The binder covered a surface made almost entirely of loops on a copper-binding protein from Alphaproteobacteria. Aromatic, proline and small nonpolar side chains lay there alongside threonines and acidic residues.

Target sequence: MQRLTRREVSALLGAGLLAPLAAQARAADAKDTRDASSEDHNAQTHVIDIRRATFEPGTLTIKAGDHITWVNHDIAPHTATEMEGEWDTGALKRGETGTLTFDTEGTHAYYCVFHPHMTGKIIVTA

Starting design, an 83-residue minibinder: MPLPDMSRAEFRRYLERQFRDYGELARRFRRSGDPEKAQAGRYFLNFEAMYARDPDVFYEAAKTDPWFREAVHAMLERLDALQ

A model of the two together, with the target as the first chain:
Amino acid sequence: MQRLTRREVSALLGAGLLAPLAAQARAADAKDTRDASSEDHNAQTHVIDIRRATFEPGTLTIKAGDHITWVNHDIAPHTATEMEGEWDTGALKRGETGTLTFDTEGTHAYYCVFHPHMTGKIIVTA
Amino acid sequence: MPLPDMSRAEFRRYLERQFRDYGELARRFRRSGDPEKAQAGRYFLNFEAMYARDPDVFYEAAKTDPWFREAVHAMLERLDALQ
Repeated sequence: MQRLTRREVSALLGAGLLAPLAAQARAADAKDTRDASSEDHNAQTHVIDIRRATFEPGTLTIKAGDHITWVNHDIAPHTATEMEGEWDTGALKRGETGTLTFDTEGTHAYYCVFHPHMTGKIIVTA
Repeated sequence: MPLPDMSRAEFRRYLERQFRDYGELARRFRRSGDPEKAQAGRYFLNFEAMYARDPDVFYEAAKTDPWFREAVHAMLERLDALQ
């Protein structure tokens, strides 16, 4: 591991961050109680619904700093897992949710580990 | 042994046997320059990593999802076919 980006090192070394994206730990620790955390962009929370083994919407475009909440409406459990395993929601049972924050521009292809043809895409813009 | 007729313990042993039997192959495939091998290895290793974190949810998936058995079979068959 000769080359780590600043973001990868920060994710590994940050206090209270246990996963590379640290979305669950960040959500638990950050306590989003402030009304105006950013002057340029107020972070938005987007929802992806999981129904009938499909991510709805299948492609979602967000701005850096935004959050995404996956909601599983199916009886079967599902995951949202990035293709290389860089992040995931963990397994979501019926009615469970998982929330992640996307701080960096880029495109993420992801899928459900239980249903590999169940795919989605997140496009993060400035 | 066909899913979902396995008991919980039988299903766990079945999956853990697959992880033992295919683990080295999947790791070699993930490092391969062949995109198909790399993808097949990646899927298997992500599947194994999720199992290690929450094995009980895999039994629930097998019991509640008619497509889960086919997904497991397809994943293993893909590794065999690319070998």

At the start, binder helix 2 formed salt bridges from Arg42 and Arg53 to target Glu84 and Asp88, respectively. Helices 3 and 4 gathered around target Phe114, and the loop between them met target His115. All structures and effects of substitutions described here were inferred from computational predictions, not measured.

## Candidate 1: D65L

D65L, in the binder loop between helices 3 and 4, was predicted to be severely damaging. Asp65 had rested against target His115 and hydrogen-bonded to it. Leucine, whose side chain cannot form that bond, touched target Ala76 instead, and the binder shifted. New contacts with target Val113 and His115 from other binder residues evidently did not compensate.

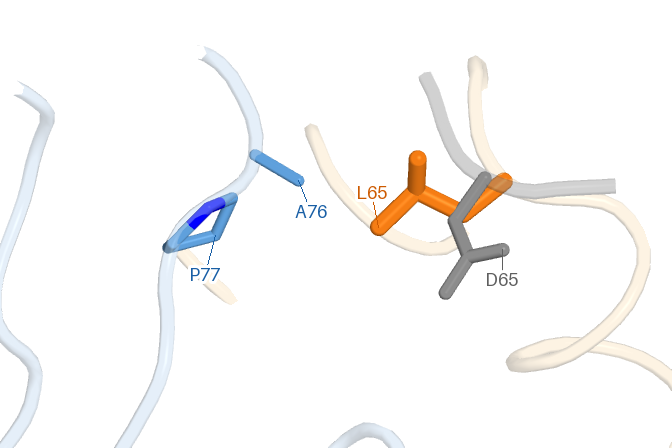
D65L beside target Ala76 and Pro77, with the old side chain in gray, the new one in orange and target residues in blue. Here and below, any dashes link polar atoms that lie close in one sampled model; the discussion ignores those that don't recur across predictions.

## Candidate 2: A61R

Predicted binding was far weaker with A61R in helix 3. Ala61 had fitted against target Pro77 and Phe114, whereas the arginine variant could not be placed reliably on the target. A long, charged side chain probably had no room in this close nonpolar contact.

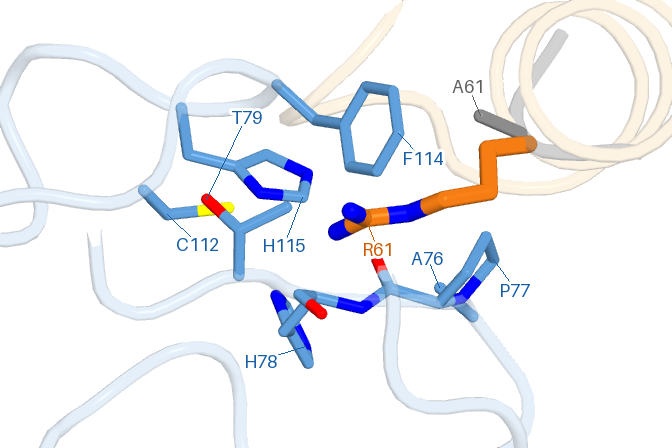
A61R overlaid on the earlier pose, near target residues including Pro77, Phe114 and His115.

## Candidate 3: M50H

The helix 2 substitution M50H was predicted to be advantageous. Met50 had contacted target Thr79, Asp88, Gly90 and Val113. Histidine gave up Gly90, kept the others and formed hydrogen bonds to target Thr81 and Asp88. Its ring can both pack and hydrogen-bond, which plausibly suited this partly polar patch. The candidate became the working design.

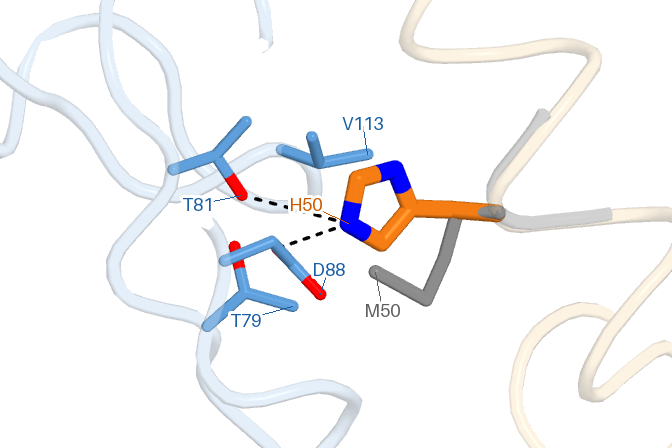
M50H among target Thr79, Thr81, Asp88 and Val113.

## Candidate 4: E77Y

E77Y in helix 4 left predicted binding about the same and was not retained. Neither side chain made a lasting contact with the target. The binder shifted, losing hydrogen bonds from its Gln39 to the backbone of target Leu13 and Gly14, which suggested that these links to the target's N-terminal segment contributed little.

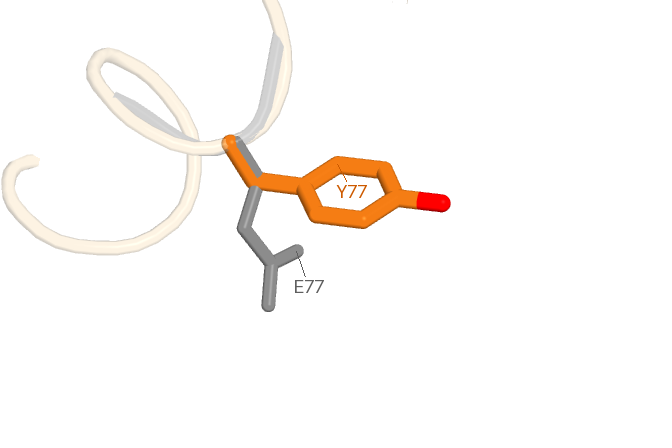
E77Y, with no target residue near enough to show.

## Candidate 5: A81D

A81D, near the end of helix 4, was predicted to be tolerated. Ala81 had touched target Arg6, but aspartate found no stable partner, despite carrying the opposite charge to that arginine. This peripheral contact appeared dispensable, and the working design stayed unchanged.

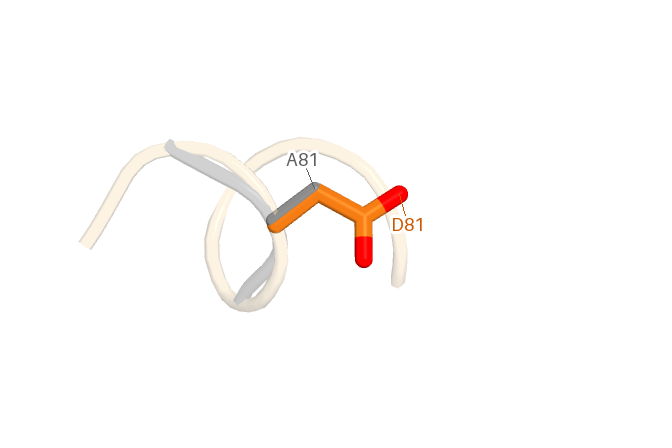
A81D, with no target residue in close range.

## Candidate 6: E36A

With E36A in helix 2, predicted binding was essentially unchanged. Glu36 had only grazed target Ser10, and alanine made no consistent contact, so there was probably little to lose. The substitution was not carried forward.

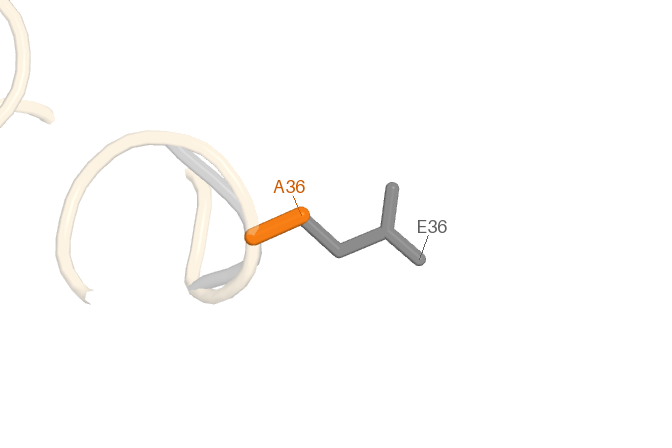
E36A, with no neighboring target residue to display.

## Candidate 7: D65S

Predicted binding was weaker with the loop substitution D65S. Serine preserved the hydrogen bond to target His115 and also packed against it, while the binder shifted and picked up contacts with target Ala76, Pro77 and Ala91. A neutral hydrogen-bonding group thus seemed an incomplete replacement for the charged carboxylate, and Asp65 was kept.

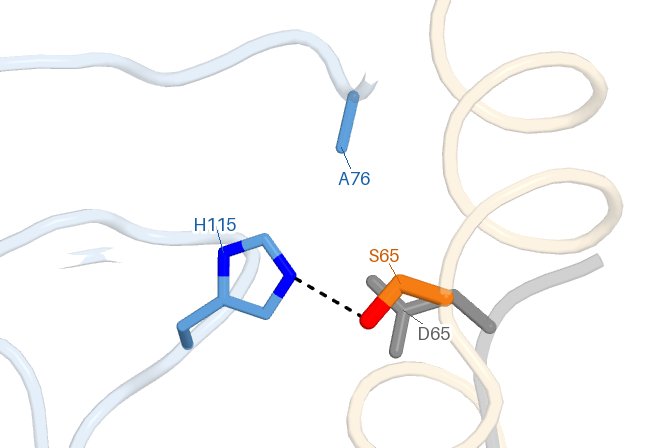
D65S next to target Ala76 and His115.

## Candidate 8: H73R

H73R in helix 4 was predicted to be tolerated, without benefit, and was set aside. Neither histidine nor arginine engaged the target persistently. Although the pose moved, the added length and positive charge apparently mattered little away from the interface.

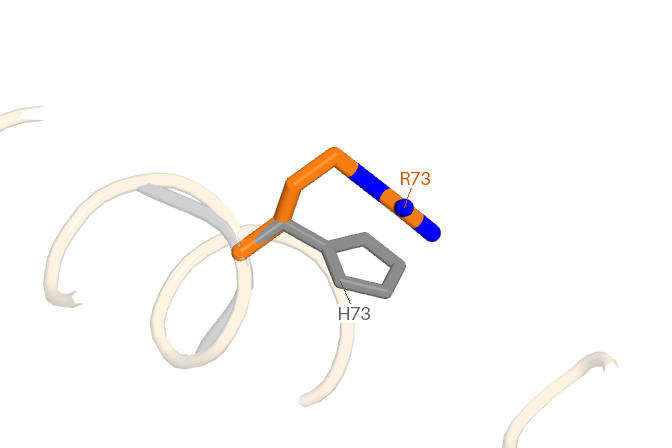
H73R, with the target too distant to appear.

## Candidate 9: D65Q

D65Q made predicted binding far weaker. Where Asp65 had hydrogen-bonded to target His115, the glutamine variant yielded no dependable binding arrangement. Glutamine is neutral and one methylene longer, and either difference could have disturbed this loop contact.

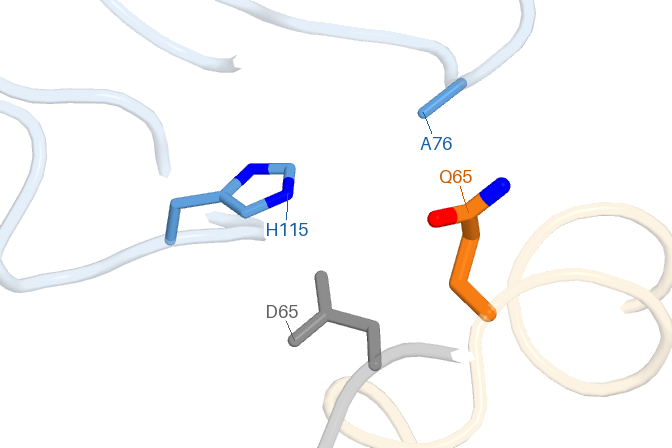
D65Q shown with target Ala76 and His115.

## Candidate 10: D65N

D65N was predicted to be strongly damaging. In a shifted pose, asparagine kept the hydrogen bond to target His115 and added one to the backbone of target Phe114, so its contacts did not explain the loss. Asparagine nearly matches aspartate in shape, and every replacement tried here was neutral, which pointed to the negative charge as important. Why serine cost less remained unclear.

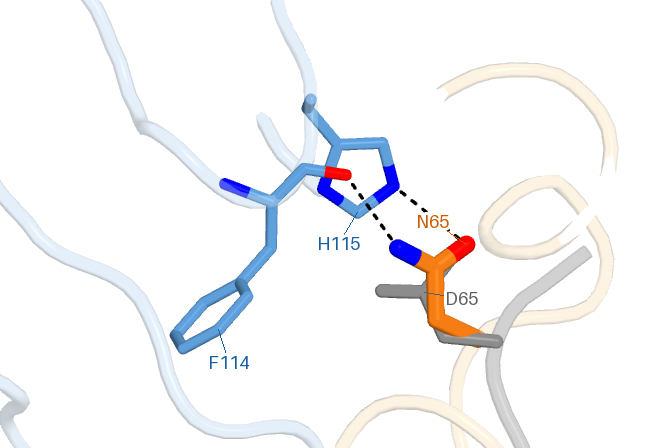
D65N alongside target Phe114 and His115.

## Candidate 11: F68W

Much weaker binding was predicted for F68W in helix 4. Phe68 had lain against target Phe114, but tryptophan held no steady contact with the target, and the binder moved. The larger ring probably could not fit where the phenyl ring had, so the working design kept Phe68.

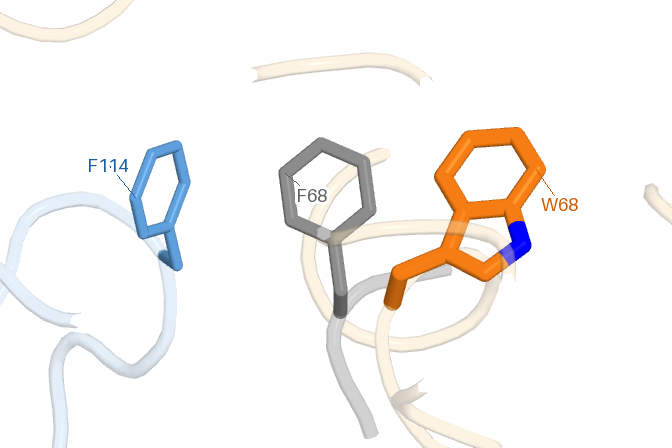
F68W near target Phe114.

## Candidate 12: E70F

E70F, also in helix 4, was predicted to be tolerated. Glu70 had contacted target Arg3, and phenylalanine met target Leu4 instead. Trading one contact with the N-terminal segment for a more hydrophobic one brought no evident gain, and it was not adopted.

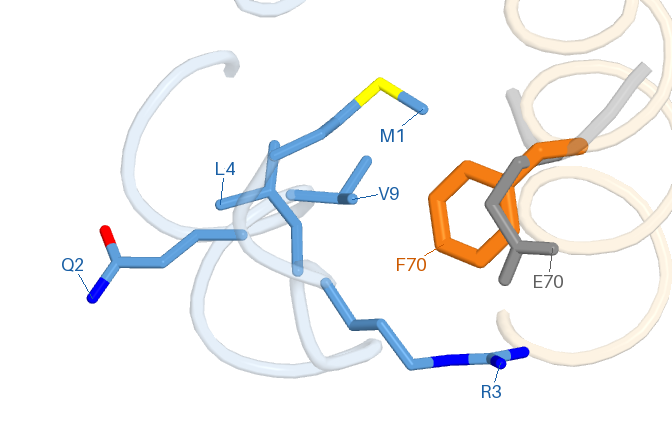
E70F with target Met1, Gln2, Arg3, Leu4 and Val9.

## Candidate 13: F58L

In helix 3, F58L was predicted to be highly damaging. Phe58 had spanned target Val113 and Phe114, whereas leucine reached only Phe114 in an altered pose. Hydrophobic character alone seemed insufficient, and the broad aromatic ring probably filled this space better.

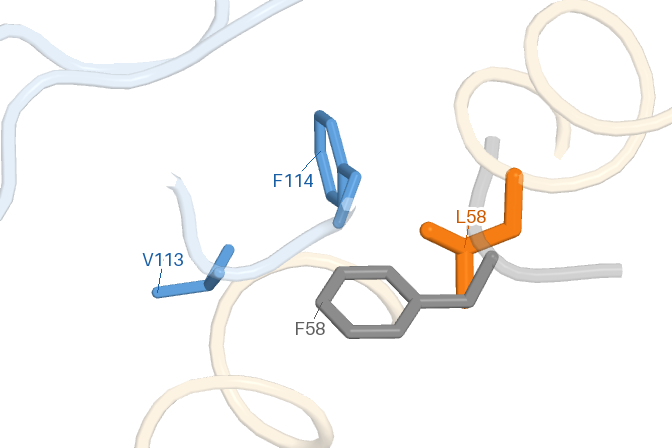
F58L beside target Val113 and Phe114.

## Candidate 14: F58K

Predicted binding was far weaker with F58K. The packing of Phe58 against target Val113 and Phe114 gave way to a complex that could not be modelled with confidence. Like leucine, lysine removed the ring, and it would also have brought a charge onto a nonpolar surface. The working design still carried only M50H.

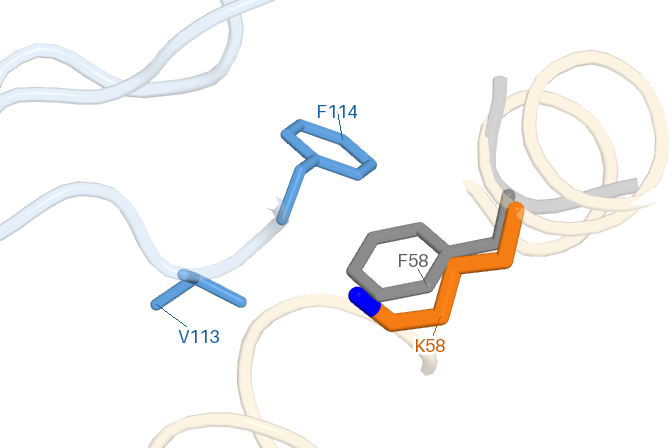
F58K overlaid on the earlier pose, with target Val113 and Phe114.

## Candidate 15: D54F

D54F, in the loop between helices 2 and 3, gave stronger predicted binding. Asp54 had scarcely reached target Ala91. Phenylalanine lay against both Gly90 and Ala91 of the target, and binder Val57 regained contact with Ala91 as the pose shifted. Such small residues leave a shallow surface that a flat ring can plausibly cover better than a carboxylate. The working design became M50H+D54F.

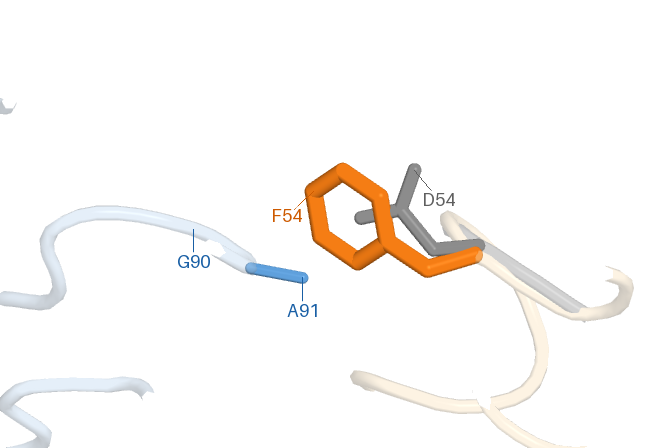
D54F next to target Gly90 and Ala91.

## Candidate 16: N46M

N46M in helix 2 was predicted to be advantageous. It exchanged a hydrogen bond to target Tyr111 for packing against target Thr81 and Gly85. Binder His50 lost its contact and hydrogen bond with Thr81, while binder Ala61 again touched target Pro77. The flexible, nonpolar methionine apparently offered enough packing to outweigh the lost hydrogen bonds, and it joined the working design.

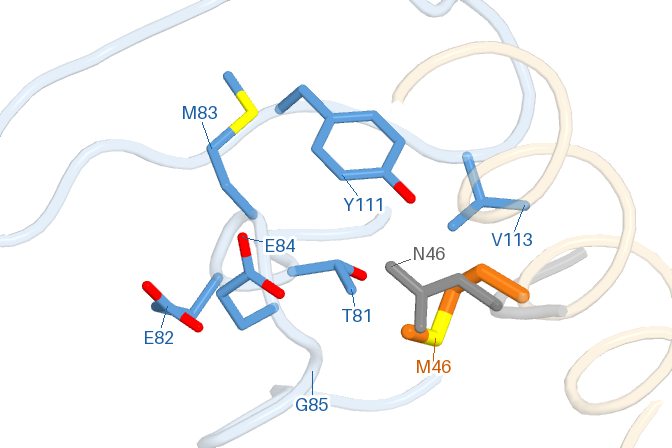
N46M among target residues including Thr81, Gly85 and Tyr111.

## Candidate 17: A71L

A71L in helix 4 was predicted to be severely damaging and was not kept. Ala71 had touched only target Pro116, while leucine also reached target Val9, Leu13 and Phe114. However, the binder shifted, its Ala61 left target Pro77 and Phe114, and its Asp65 lost the hydrogen bond to target His115. The extra bulk probably levered the binder away from more valuable contacts.

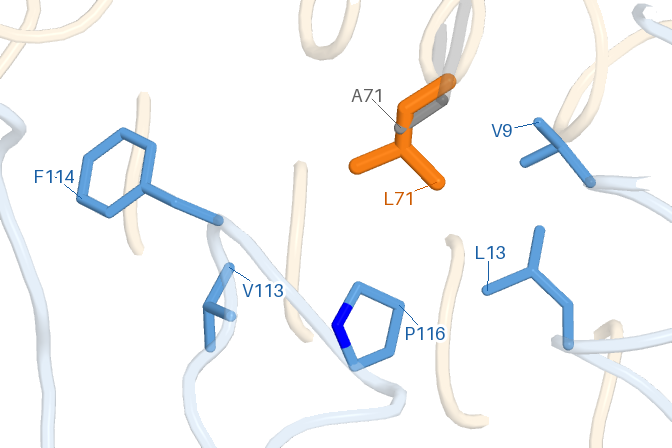
A71L with target Val9, Leu13, Val113, Phe114 and Pro116.

## The final design and the target's preferences

The best design overall was N46M+M50H+D54F. Its interface was modelled with confidence, and its predicted binding was far stronger than that of the starting design.

Final sequence: MPLPDMSRAEFRRYLERQFRDYGELARRFRRSGDPEKAQAGRYFLMFEAHYARFPDVFYEAAKTDPWFREAVHAMLERLDALQ

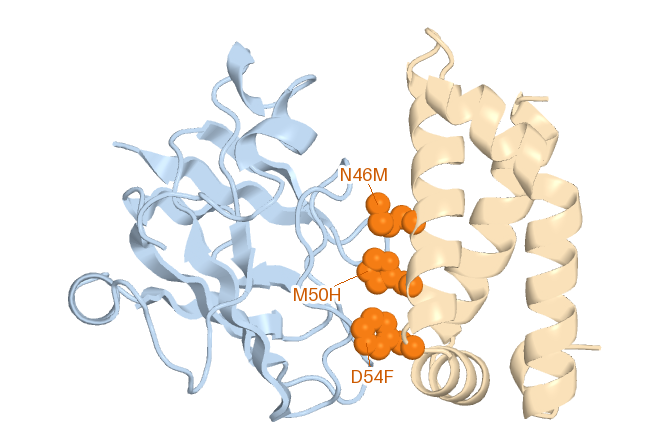
The final complex, with the target in pale blue, the binder in pale orange and the side chains changed by N46M+M50H+D54F as orange spheres.

The predictions favored a closely fitted nonpolar core around target Val113, Phe114 and Pro116, with phenylalanine at binder positions 58 and 68 and the small alanine at 61 and 71. Beside this core, aspartate at binder position 65, facing target His115, was preferred to every alternative tried. Improvements came from matching the neighboring surfaces: a flexible nonpolar side chain at 46 against target Thr81 and Gly85, a hydrogen-bonding histidine at 50 against target Asp88, and an aromatic ring at 54 over target Gly90 and Ala91. The binder's Arg42 and Arg53 salt bridges and its Tyr43 and Val57 packing were present in the final design, although no substitution tested them.

Changes at binder positions 36, 70, 73, 77 and 81 made little predicted difference. The predictions favored avoiding extra bulk at 61, 68 and 71, loss of the aromatic ring at 58 and removal of the negative charge at 65, even when a replacement made additional contacts.